# Editing a minibinder against a Planktothrix KdsC family phosphatase

The target was a KdsC family phosphatase from Planktothrix.

Target sequence: MFKPQFWFKKKQRCDFAKVKLLATDVDGVLTDGKIIFSDDGIQYKNFNVKDGLGIKLLLDHNIHVAILTASKSQAIIQRANNLAIKIVLTGLTDKLAALHEVCNNLQISTTEVAYIGDDVNDIAVIKEVGVGCCVLDAHPQVKIAASHITTNPGGAGAVREICDLILASKNMDINS

Starting binder sequence: GTVEVPEDENAPPGQLIPANPDDEWLIILPGRVIRVVNPPVKARIRKDGKPAKATKISDDLFRLEVVDQ

Every structure and outcome below reflects how a predictive model saw the interface, and none was measured in a laboratory.

## D68→Q

The starting design served as the reference, the best design so far. The first mutant neutralized its D68, a loop residue that lay against target K3 and formed a salt bridge with it.

The edit was computed to be unfavorable, and the mutant could not be placed on the target with confidence. Glutamine can hydrogen bond but has no charge to pair with lysine, so losing that attraction probably weakened this end of the starting interface.

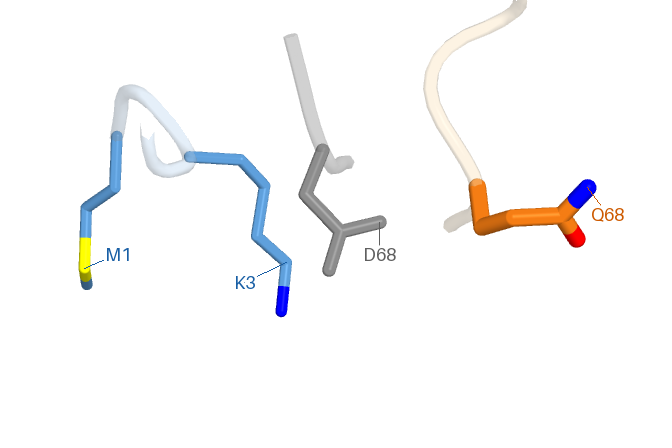
D68→Q on the reference pose near target M1 and K3, with the old side chain gray, the new one orange and target residues blue. The close-ups each come from a single predicted structure, whose polar contacts are dashed; the text counts only contacts that most of the models share.

## P30→E

Binder P30, in the loop after strand 2, rested on the ring of target F6. This mutant had glutamate there.

It ranked worse, with no reliable bound arrangement. Proline offers a nonpolar surface and restricts the backbone, and a flexible, charged residue may have served poorly in both roles.

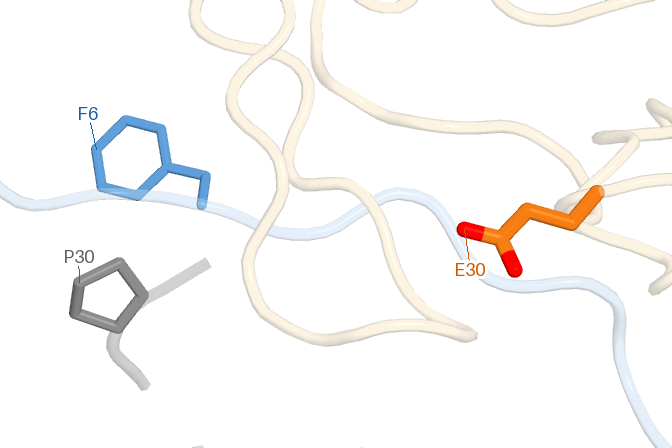
P30→E on the reference pose, beside target F6.

## L16→V/W25→D/L29→Y

Binder L16, in a loop, touched target F8. On strand 2, W25 spread across target F8, K9 and K10, while L29 met target F6.

Together the edits were predicted to destabilize the complex, and the binder's position became uncertain. Exchanging a broad aromatic ring for a short carboxylate could have uncovered target F8, though the shorter valine or bulkier tyrosine may also have contributed.

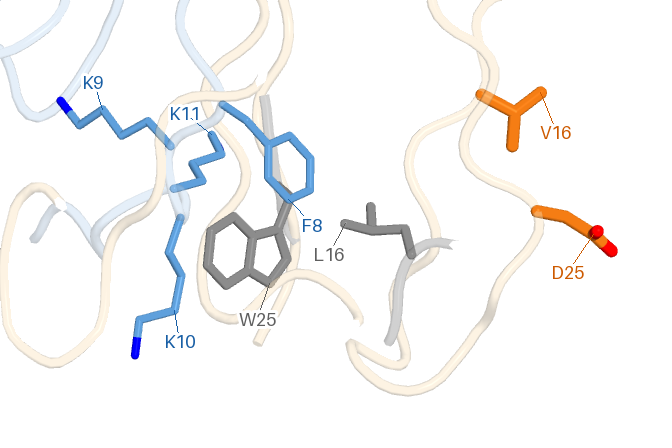
W25→D and L16→V on the reference pose, with target F8, K9, K10 and K11.

## I27→L

Binder I27, on strand 2, packed against target F8. Leucine kept its size and hydrophobicity but moved the side chain's branch point.

The result was a predicted loss, without a dependable model of the complex. Residues branched next to the backbone, like isoleucine, tend to suit strands, so the edit may have disturbed either the strand or its fit against the ring.

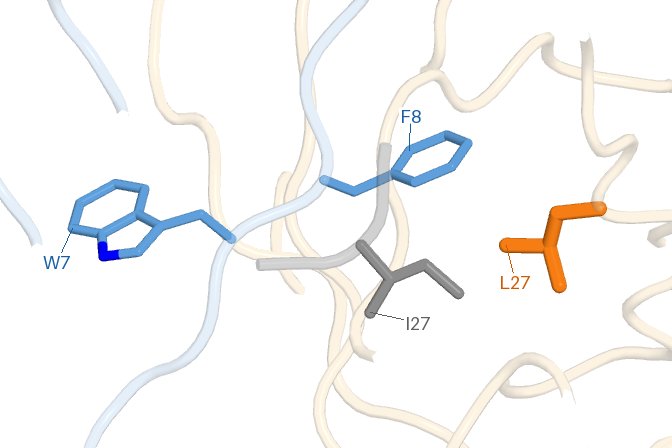
I27→L on the reference pose, near target W7 and F8.

## I57→S

On binder strand 5, I57 only grazed target W7. The edit made it small and polar.

This mutant ranked below the reference, and its docking was unresolved. So faint a contact hardly explains the result, although isoleucine may have helped support the binder's own sheet.

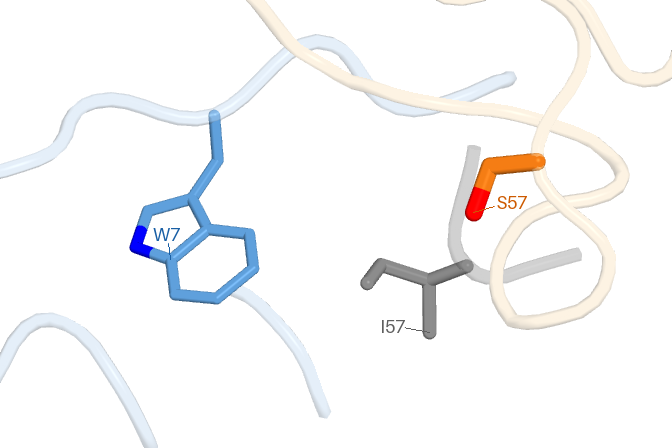
I57→S on the reference pose, beside target W7.

## P6→S/L26→V/F62→E

Binder P6, on strand 1, had no lasting target contact. L26 formed a backbone hydrogen bond with target K9 and leaned on target K11. On strand 6, F62 both paired its backbone with target F8 and packed against it.

The combination was computed to be unfavorable and yielded no trustworthy pose. Putting a charge where phenylalanine had met target F8 was a plausible cause, but no mutant tested that edit alone.

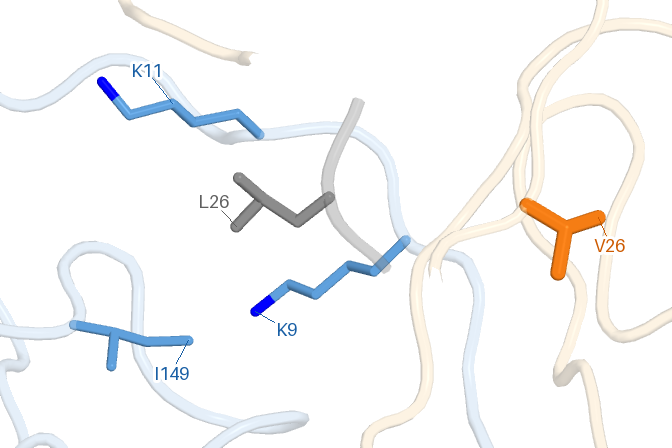
L26→V on the reference pose, with target K9, K11 and I149.

## P6→V/L16→V/W25→I

This mutant placed branched hydrophobic residues at binder P6, which had no steady partner, L16, which touched target F8, and W25, which covered target F8 through K10.

A loss was predicted, and no convincing placement emerged. Isoleucine is nonpolar but much smaller than tryptophan, so surface area may have mattered at position 25. Both mutants lacking W25 also carried L16→V, however, so those effects could not be separated.

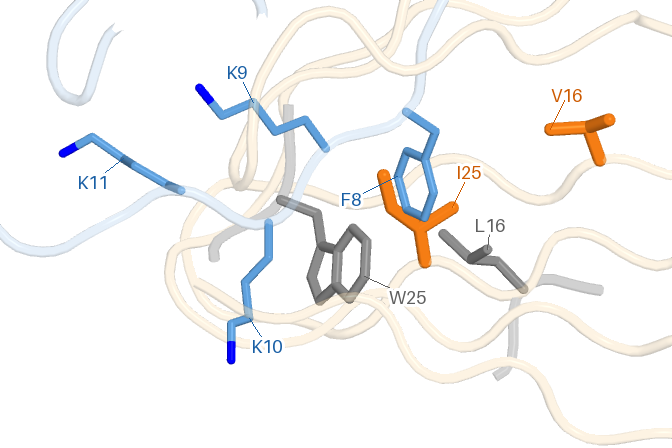
W25→I and L16→V on the reference pose, near target F8, K9, K10 and K11.

## L16→F/I28→A

Binder L16, next to target F8, grew into an aromatic residue, while I28 shrank to a methyl side chain. From strand 2, I28 had made a backbone hydrogen bond with target W7 and packed against target W7, K9 and K143.

The pair ranked worse, leaving the bound geometry in doubt. Alanine could still offer the backbone bond but probably left a gap among those target side chains. Phenylalanine might also have crowded target F8.

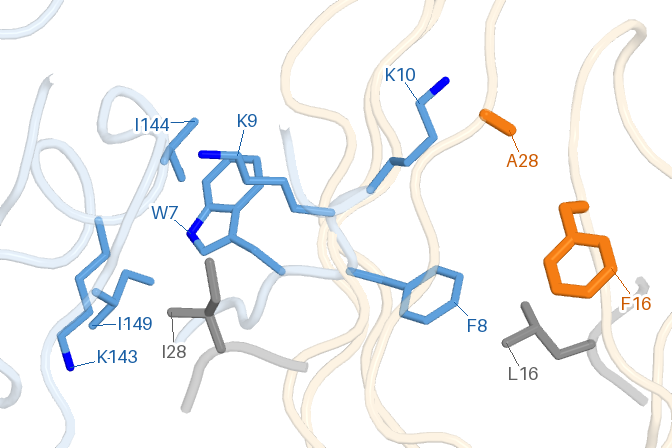
I28→A and L16→F on the reference pose, among target W7, F8, K9, K10, K143, I144 and I149.

## P6→T/G31→D

Binder P6 made no regular contact with the target, and G31, in the loop after strand 2, just brushed target K143.

These edits were predicted to stabilize the complex, and the mutant became the reference. T6 still had no steady partner, and D31 only skimmed target L136. Elsewhere, binder P30 gained a backbone hydrogen bond to target K143, and binder V36 and L64 gained packing on target F8. The salt bridge from binder D68 to target K3 disappeared, so it was evidently dispensable in this design.

The benefit was probably indirect. Threonine suits a strand better than proline does, and aspartate may have reshaped the loop, but neither edit could be credited alone.

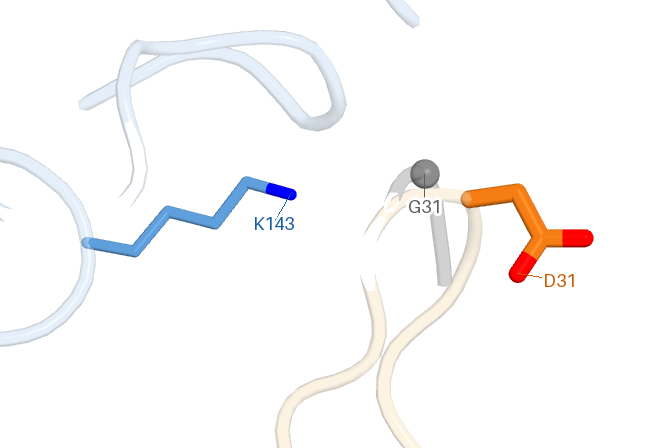
G31→D near target K143.

## D60→K

In the reference, now carrying T6 and D31, binder loop residue D60 held target K10 through a backbone hydrogen bond, packing and a salt bridge. The edit reversed its charge.

The predicted loss was large, and the model no longer settled on a credible pose. Lysine likely turned attraction into repulsion beside the target's run of K9, K10 and K11.

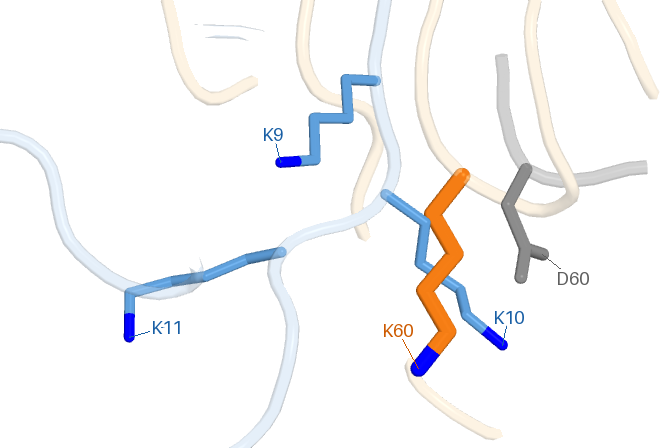
D60→K on the reference pose, with target K9, K10 and K11.

## D31→F/P39→F/I57→Y

Aromatic rings replaced binder D31, which skimmed target L136, P39, a loop residue without steady target contact, and I57, which grazed target W7.

The mutant was computed to be less favorable than the reference. Y57 did pack on target W7, whereas F31 and F39 made only glancing contact with target K143 and F8, respectively. Binder I28 gained packing on target I144, but both I28 and L64 lost theirs on target W7. The new bulk may have displaced existing contacts, though the responsible edit remained unclear.

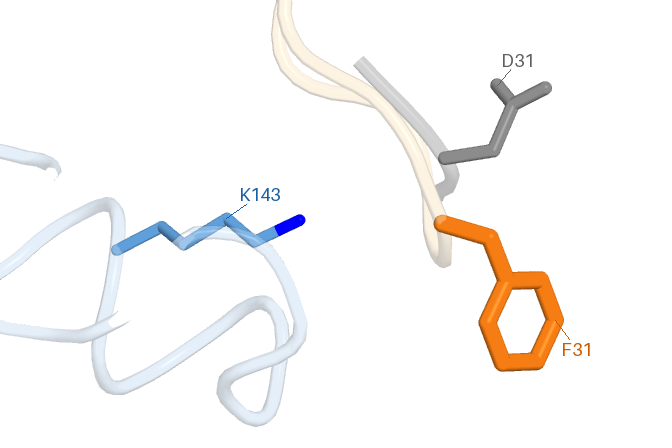
D31→F near target K143.

## A52→E

Binder A52, on strand 5, sat against target F6. This mutant gave it a longer, acidic side chain.

The edit was predicted to destabilize the complex. E52 made no consistent target contact, suggesting that a carboxylate, which prefers water, could not replace the methyl group beside a nonpolar ring.

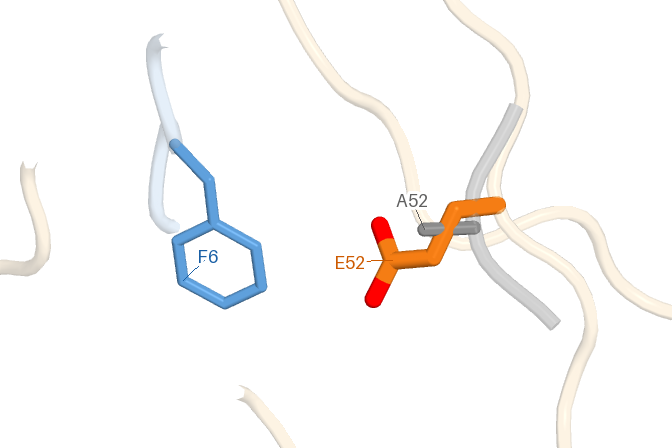
A52→E beside target F6.

## L26→A/A52→Y/L64→H

Binder L26 paired with the backbone of target K9 and touched target K11, while A52 met target F6. On strand 6, L64 made a backbone hydrogen bond with target F6 and packed against target F6, W7 and F8.

This mutant ranked far worse, with no clear docking position. Polar histidine may have fitted badly among the aromatic rings, tyrosine may have crowded target F6, and alanine offered target K11 little surface. Their separate costs were unknown.

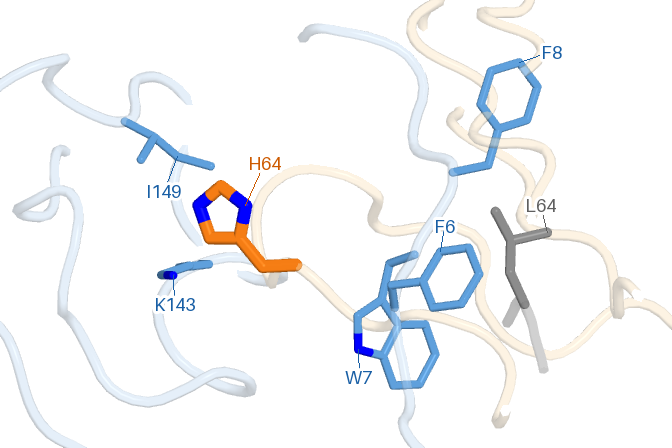
L64→H on the reference pose, with target F6, W7, F8, K143 and I149.

## L26→E

Here binder L26 alone was changed, placing an acid where leucine had bonded to the backbone of target K9 and lain against target K11.

The predicted gain was large, and this mutant became the reference. E26 kept both interactions. Binder I45 gained packing on target F8, while I28 lost its packing on target W7.

Glutamate can lay its methylene groups along a lysine while bringing negative charge to a positive patch, which the earlier valine and alanine could not do. No salt bridge from E26 appeared, so broader electrostatic attraction was a plausible but unconfirmed explanation.

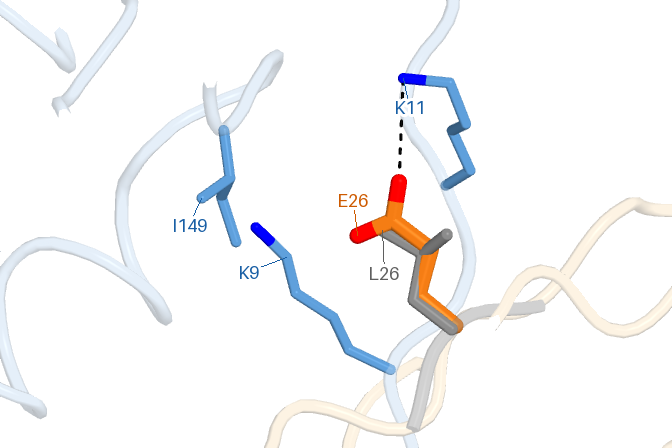
L26→E near target K9, K11 and I149.

## T2→K/G14→D/A19→L

Binder T2, G14 and A19 all lay in loops, and none touched the target consistently in the reference carrying E26.

The combination was computed to be favorable and was carried forward. L19 now packed on target F8, whereas K2 and D14 still lacked steady partners, and binder L64 lost its packing on target W7. Leucine's longer reach toward the ring was the most visible explanation, although indirect help from the charged edits could not be excluded.

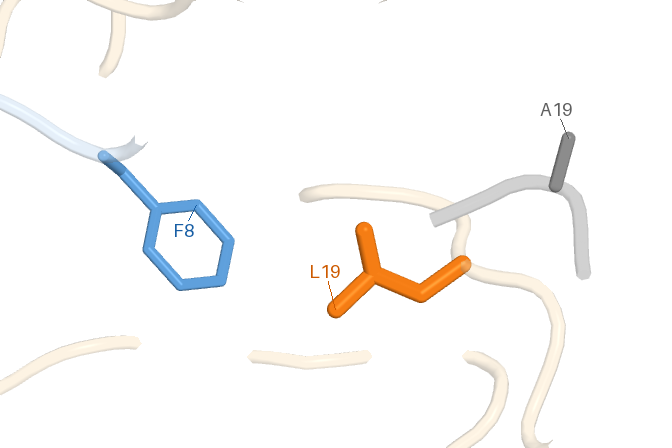
A19→L beside target F8, with the old binder laid onto the new pose.

## The final design and what the target wants

The best design carried T2→K/P6→T/G14→D/A19→L/L26→E/G31→D. It ranked far better than the start, and its interface was predicted with confidence.

Final binder sequence: GKVEVTEDENAPPDQLIPLNPDDEWEIILPDRVIRVVNPPVKARIRKDGKPAKATKISDDLFRLEVVDQ

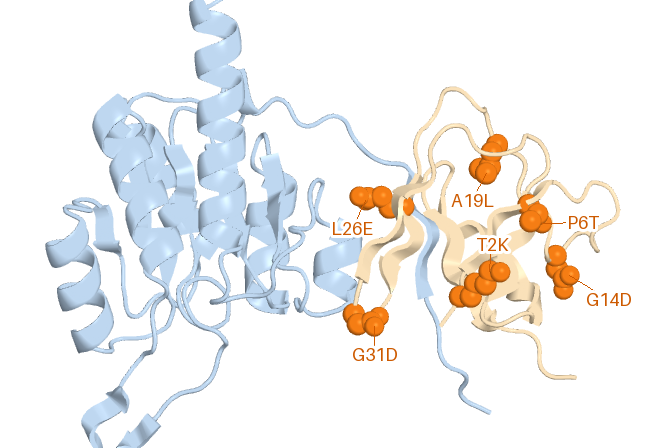
The whole final complex, with the target pale blue, the binder pale orange and side chains that differ from the start as orange spheres.

The predictions favored a binder that paired backbones with the target from F6 through K11. Binder E24, E26 and I28 bonded to target K11, K9 and W7, while binder D60, F62 and L64 bonded to target K10, F8 and F6.

Around the target's aromatic rings, the models preferred well-fitted nonpolar side chains. Binder L19, W25, I27, F62 and L64 helped enclose target F8, and I27, L29, L64 and V66 covered target F6. Binder L61 packed on target W7 and I144, I28 reached target K143 and I149, and the backbone at binder positions 29 and 30 hydrogen bonded to target K143.

Near the target's lysines, the predictions favored acids: binder D23 and D60 formed salt bridges with K10, and E24 and E26 lay against K11. They argued against positive charge at binder position 60, glutamate at 30 or 52 beside target F6, serine at 57, and even leucine at 27. Less certainly, because those edits came in groups, they discouraged shrinking binder W25 or I28, making F62 or L64 polar, and adding several aromatic rings at the interface's edge.